The site on this LEA type 2 family protein from a Flavobacteriales bacterium posed a problem of nonpolar fit. A binder had to cover a sheet of leucine, valine, isoleucine and phenylalanine side chains, meet an adjoining hydrophobic helix, and accommodate glutamates at the margins. Each reported effect rests on a prediction of the interface, so structures and outcomes alike were computed rather than measured.

Target sequence: MSRLFAKSSCLLLLVLLLSNCSYKEVVFKGVQDIQVGKFDKAGMEVTATVALENPNSYSINVKDPDVDVFLNNLYLGKAHLDRQVVLAARSSEVYIIPLHASFDGGGGNVLAALISTAISGKGELKLKGTVTGGLGPFFRKKFPFEETEMIDLKGK

Starting binder: SEEELEEEAAETALALIENIREISKNGGGSLRTVLITIIATIFAVGALYILYRRMRRREEEEEQ

In silico complex, binder last:
Amino acid sequence: MSRLFAKSSCLLLLVLLLSNCSYKEVVFKGVQDIQVGKFDKAGMEVTATVALENPNSYSINVKDPDVDVFLNNLYLGKAHLDRQVVLAARSSEVYIIPLHASFDGGGGNVLAALISTAISGKGELKLKGTVTGGLGPFFRKKFPFEETEMIDLKGK
Amino acid sequence: SEEELEEEAAETALALIENIREISKNGGGSLRTVLITIIATIFAVGALYILYRRMRRREEEEEQ
Repeated sequence: MSRLFAKSSCLLLLVLLLSNCSYKEVVFKGVQDIQVGKFDKAGMEVTATVALENPNSYSINVKDPDVDVFLNNLYLGKAHLDRQVVLAARSSEVYIIPLHASFDGGGGNVLAALISTAISGKGELKLKGTVTGGLGPFFRKKFPFEETEMIDLKGK
Repeated sequence: SEEELEEEAAETALALIENIREISKNGGGSLRTVLITIIATIFAVGALYILYRRMRRREEEEEQ
């Protein structure tokens, strides 16, 4: 009896030690600046200056987000990150994030999506796509995501 | 009537920008909040620019 309990206790302790790795969420500290660069038929160049904190003991590489953007189920276009952003381990720093946004059909759905938002009094913003995340120098994985935010218009 | 729609759309885009600012202030500080704030702001600003160009073209056509 006691020998079985002792062996089971050691195994349980080992499992607990092995499962002690956890991801802590990146802390958004604020958007300091958004600068719009060139805007033409191909799209819009944007540089966002964002303060972020990485509380983890390892660096986080953010790469190749490819995000489709919808407003009230009307497809507006795509946003992507032109280069990798590396969040240093245990850091709180300001990052300059280069982005490119392209509007589908040169923005053909923009008027309809905004009028739908005006009529309903609500804008359902949906972001759907993938982002490649890296943990330190060795792990990279592509993560699908779909985020929906309901924006209720002020005054209506 | 098309001018009225474009003005209404522009007002709506400005309202969206203001509400995105509130989301940024009230957000929990997660990466989700950063992505939503940045991308939504980009597309709202781009939408305003697209509407501005449409309005400018109409004014030029009326002057001819």

The 64-residue binder had two helices joined by a loop. Helix 1 lay against target L114, I115, A118, I151 and L153, while helix 2 ran across the sheet. Each step was made on, and compared with, the best design so far, called the incumbent.

The first step tested L51K, and the predicted verdict was strongly detrimental. L51, in helix 2, had only grazed target L111 and L114, yet the lysine variant had no reliable placement on the target. A longer, charged side chain probably fitted poorly beside these leucines.

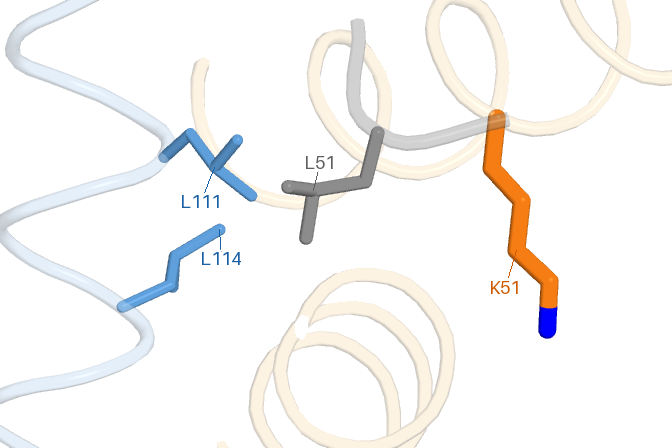
L51K beside target L111 and L114, with the old side chain in gray, the new one in orange and target residues in blue. The close-ups each come from a single predicted structure, whose polar contacts are dashed; the discussion ignores those that don't recur across predictions.

Carrying N19H, the binder was predicted to bind like the incumbent. The histidine, in helix 1, kept the asparagine's contact with target I151 and added a hydrogen bond to the backbone of target D152. Binder I36 meanwhile lost target L127, which may have offset the new bond.

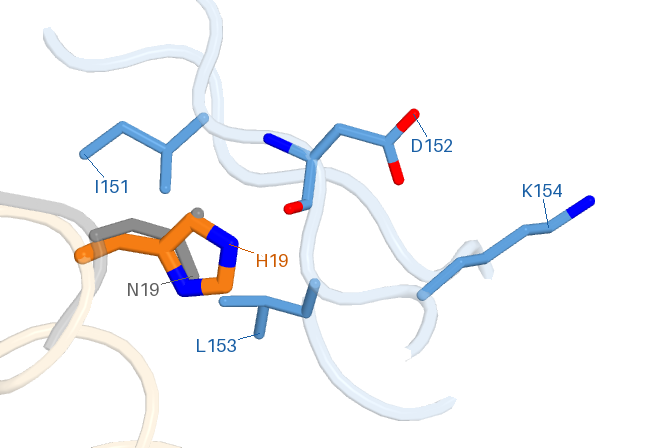
N19H with target I151, D152, L153 and K154.

Were the binder to take on E6F, the expected result would be a large loss of binding. E6, in helix 1, had made only marginal contact with target L111, and phenylalanine left the binding position uncertain. So slight an original contact did not explain the loss.

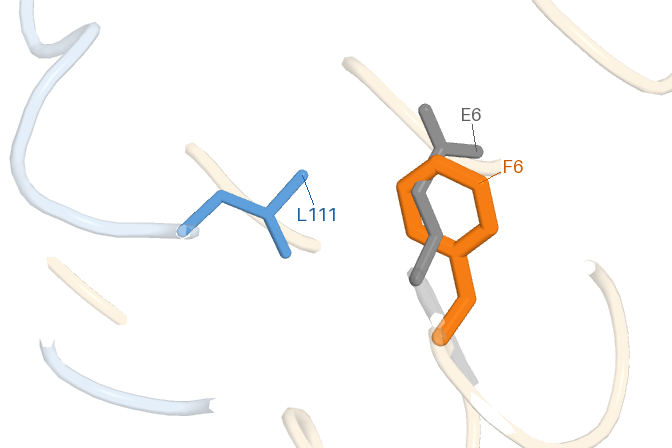
E6F near target L111.

For V34A, the computed verdict was beneficial, and the variant became the incumbent. In helix 2, valine had rested on target F28 and L52, whereas alanine reached only F28. Binder L35 took over the contact with target L127 from I36, and binder I39 lost target V67. The smaller side chain may have let the helix settle differently on the sheet.

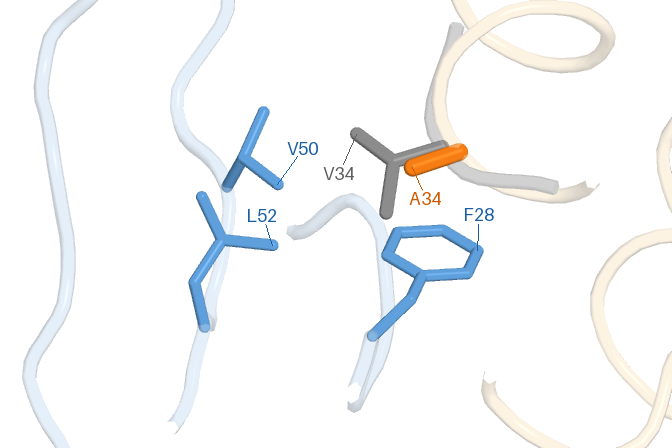
V34A with target F28, V50 and L52.

With I50V, modelled binding matched that of the incumbent. The shorter helix 2 side chain kept target F39 and exchanged F103 for G107 and V110. Either branched residue apparently found enough nonpolar surface here, and isoleucine was retained.

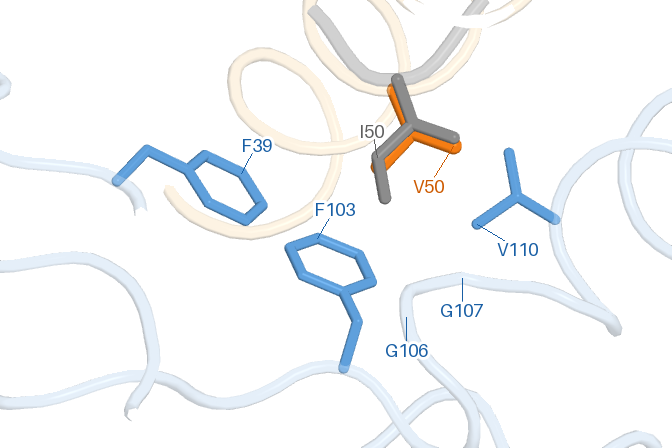
I50V among target F39, F103, G106, G107 and V110.

Adopting E22M would, by prediction, leave binding essentially unchanged. Neither glutamate nor methionine at this helix 1 position held a consistent contact with the target, so the added hydrophobicity had no evident partner.

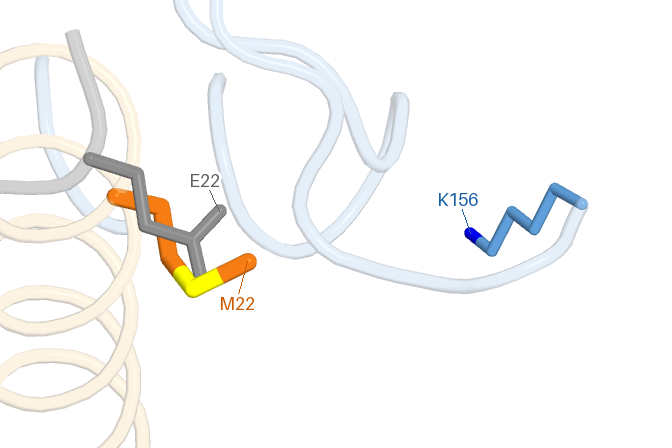
E22M and target K156.

The A9W variant was evaluated next, and the prediction was severely unfavorable. A9, in helix 1, had sat against target L114, and with tryptophan no dependable complex emerged. An indole ring probably needed more room than the two facing helices allowed.

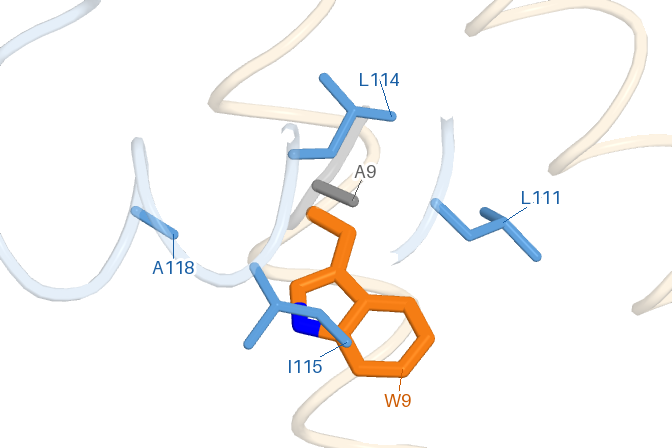
A9W facing target L111, L114, I115 and A118.

Bearing L51W, the binder was expected to bind far worse than the incumbent. The light contact with target L111 and L114 again gave way to an uncertain placement. Since both a charged and an aromatic replacement had fared badly, greater length or bulk was a plausible common cause.

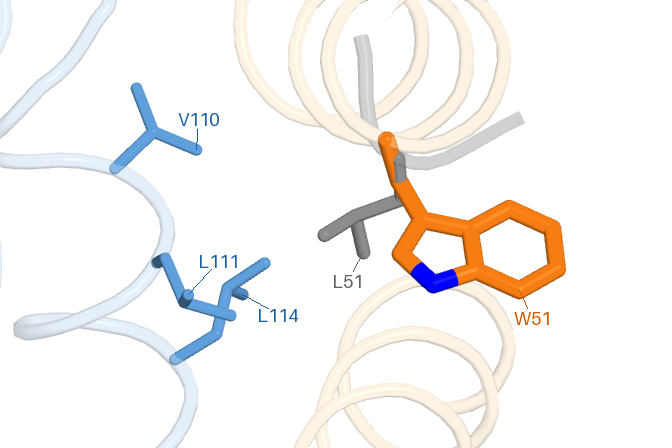
L51W beside target V110, L111 and L114.

Taking on F43S and Y49M together would bring a large predicted loss of binding. In helix 2, F43 had occupied a broad patch formed by target V69, L76, G77, K78, A101 and F103, while Y49 had leaned on target F39. The double variant had no convincing bound arrangement. Serine could hardly cover the phenylalanine's patch, but neither change was tested alone, so the loss could not be assigned.

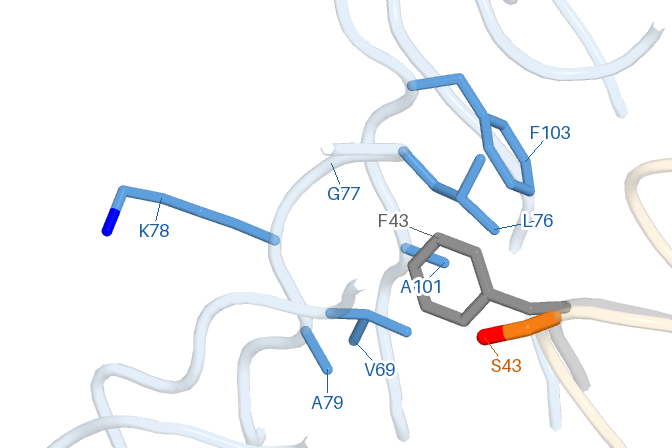
F43S with target V69, L76, G77, K78, A79, A101 and F103.

Assessment of S30I returned a strongly detrimental prediction. The loop serine had only brushed target E25, V26 and F28, and the isoleucine variant could not be placed reliably. Serine often caps the start of a helix, so the cause may have lain in the binder's own turn into helix 2.

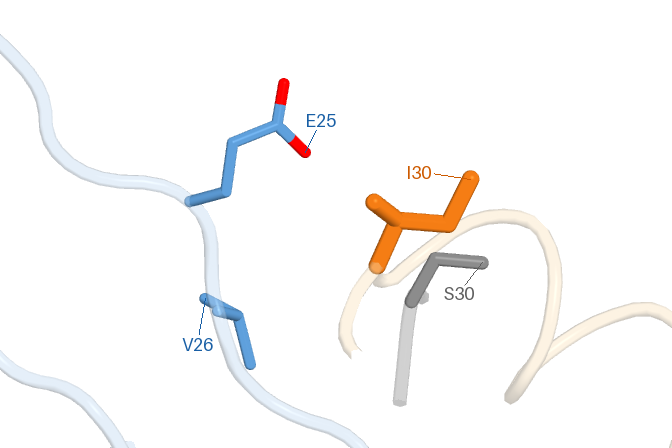
S30I near target E25 and V26.

Carrying I42T, the binder was predicted to bind better than the incumbent, and it took that place. Isoleucine in helix 2 had contacted target V46 and L99, whereas threonine kept only V46. Binder I38 gained target A48, and binder I39 regained target V67. The smaller branched residue may have let its neighbors seat more closely.

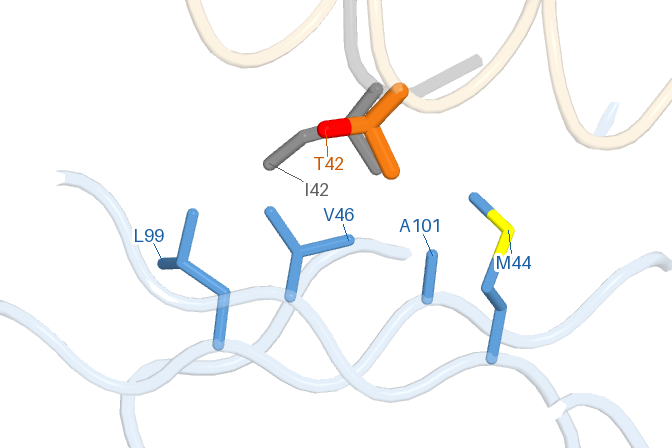
I42T with target M44, V46, L99 and A101.

Were A47L introduced, the computed result would be a steep loss of binding. Alanine in helix 2 had touched target V110, and leucine also reached L76 and L114. Binder I50 gained target V110, but binder A40 lost target L125. Despite its added contacts, leucine probably wedged apart surfaces that had fitted around a methyl group.

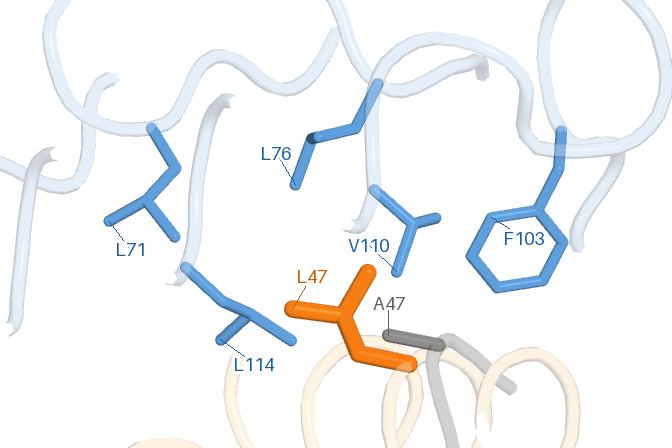
A47L among target L71, L76, F103, V110 and L114.

For I39V, the predicted verdict was inconsequential. Isoleucine in helix 2 had spanned target V67, A79 and L127, while valine reached only L127. The two lost contacts apparently mattered little, and the incumbent stood.

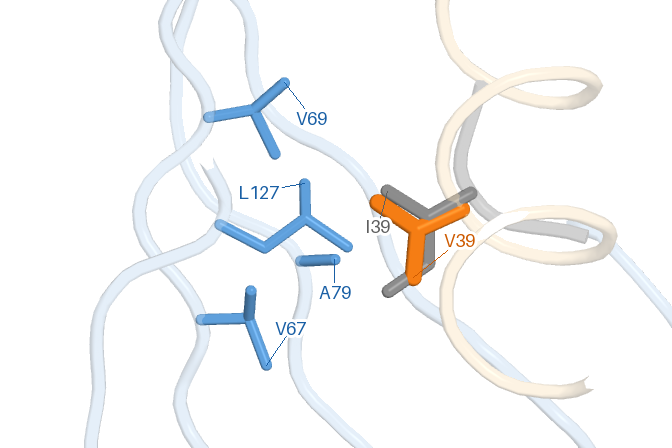
I39V with target V67, V69, A79 and L127.

With L31D, modelled binding fell far below that of the incumbent. The aspartate, at the start of helix 2, still touched target V26, as leucine had, but brought a negative charge close to target E25. Binder I38 also lost target A48, and binder A40 lost target L125. Repulsion, along with the loss of a nonpolar side chain, probably unsettled the helix.

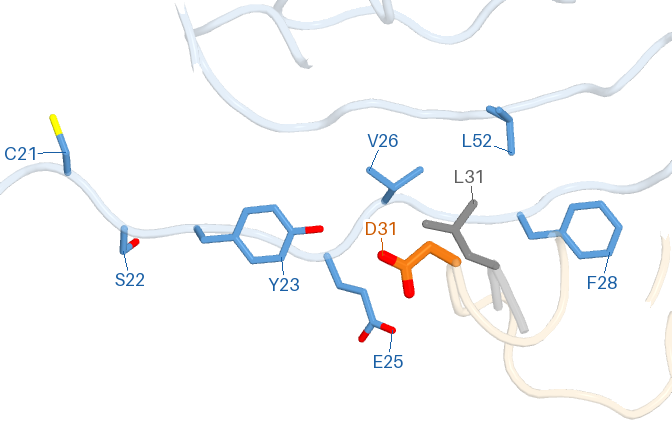
L31D with target Y23, E25, V26, F28 and L52.

Taking on I23R and I36F together would give a predicted improvement in binding, and this pair entered the incumbent. Both isoleucines had lain against target E149. R23, in helix 1, now formed a salt bridge with it, while F36, in helix 2, spread across target L125, L127, E147 and E149. Binder G28 gained a backbone hydrogen bond with target F28, and binder L35 gained target V131, although binder A40 lost target L125. Charge pairing and wider nonpolar coverage were both plausible benefits, but their shares were not separated.

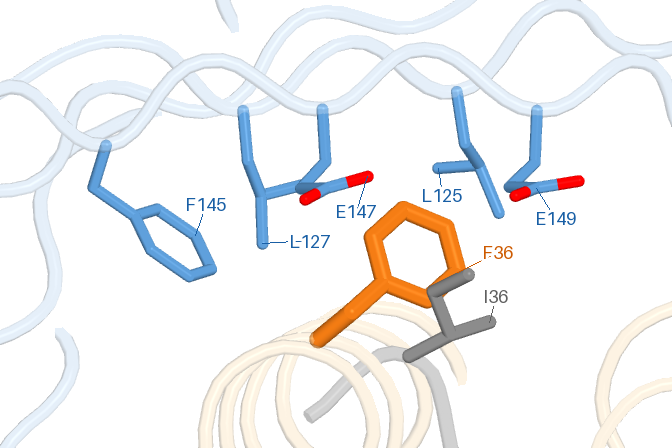
I36F with target L125, L127, F145, E147 and E149.

The computed verdict on G29M was detrimental. Methionine preserved the loop glycine's backbone hydrogen bond with target F28 and added packing against that residue. However, binder L31, T33 and T37 lost target V62, F28 and V31, respectively. Glycine may have permitted a turn that kept the start of helix 2 on the sheet.

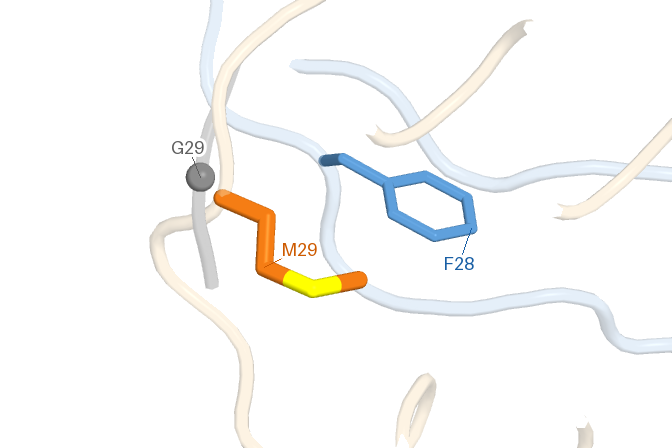
G29M beside target F28.

Bearing E8I, the binder was expected to bind much as the incumbent did. This helix 1 position traded a contact with target A118 for one with target I115. The exchange appeared even, and glutamate stayed.

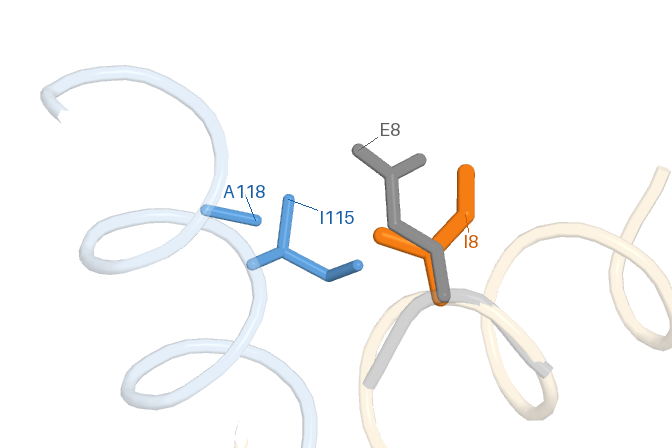
E8I with target I115 and A118.

Were the binder to adopt S24A, no real change in binding would be predicted. Both residues, at the end of helix 1, rested on target F28, although binder T37 lost target V31 in the variant. The serine hydroxyl seemed dispensable, but its removal brought no advantage.

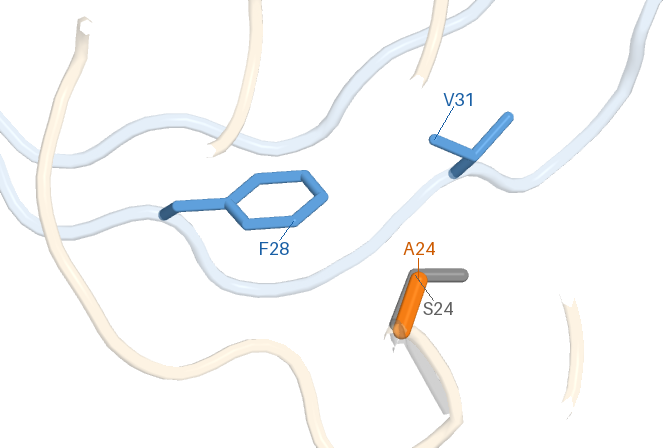
S24A with target F28 and V31.

The combination of S24A and N26K was evaluated, and the predicted verdict was neutral. A24 now met target V31, through packing and a backbone hydrogen bond, in place of the serine's contact with target F28. Binder T37 again lost target V31. In the loop, lysine only skimmed target K29, as asparagine had, which may explain why the extra charge had little effect. The incumbent was kept.

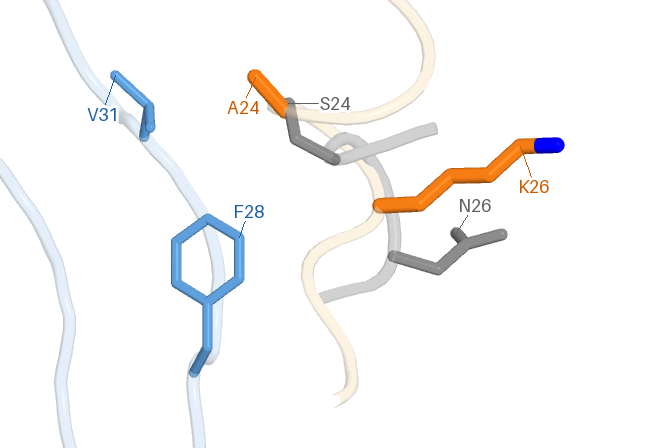
S24A and N26K with target F28 and V31.

The best design overall carried I23R, V34A, I36F and I42T. Its interface was modelled with confidence, and it was predicted to bind far better than the starting binder.

Final binder: SEEELEEEAAETALALIENIRERSKNGGGSLRTALFTIIATTFAVGALYILYRRMRRREEEEEQ

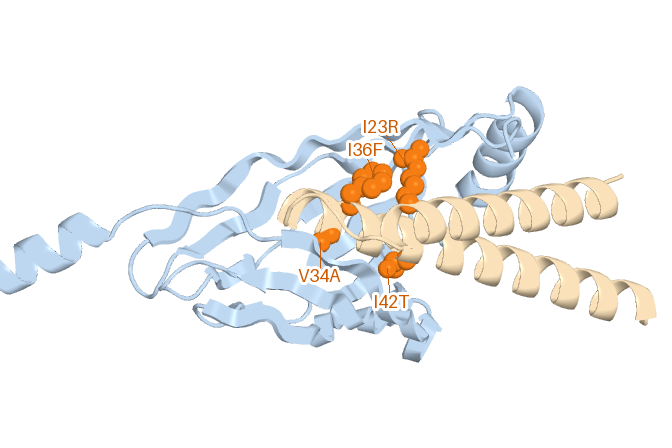
The final complex, with the target in pale blue, the binder in pale orange and the side chains that differ from the start as orange spheres.

Taken together, the predictions favored a largely nonpolar helix 2 with side chains sized to the sheet. Binder L31, L35, I38, I39, F43 and I50 carried much of that surface, with F43 covering a broad patch, and valine was tolerated at 39 and 50. Smaller residues were preferred at 34 and 42, where alanine and threonine outperformed valine and isoleucine. Near target E147 and E149, the favored arrangement combined binder R32 with the jointly introduced R23 and F36, supplying positive charges for the glutamates and a ring for target L125 and L127.

Against the target helix, the predictions favored alanine at binder 9 and 47 and leucine at 51, and penalized the larger residues tried. They also favored keeping E6 and the loop residues G29 and S30, and avoiding a negative charge at 31, beside target E25. The changes tried at binder 8, 19, 22, 24 and 26 made little predicted difference. Extra contacts alone were a poor guide, since enlarging a side chain could cost its neighbors their fit.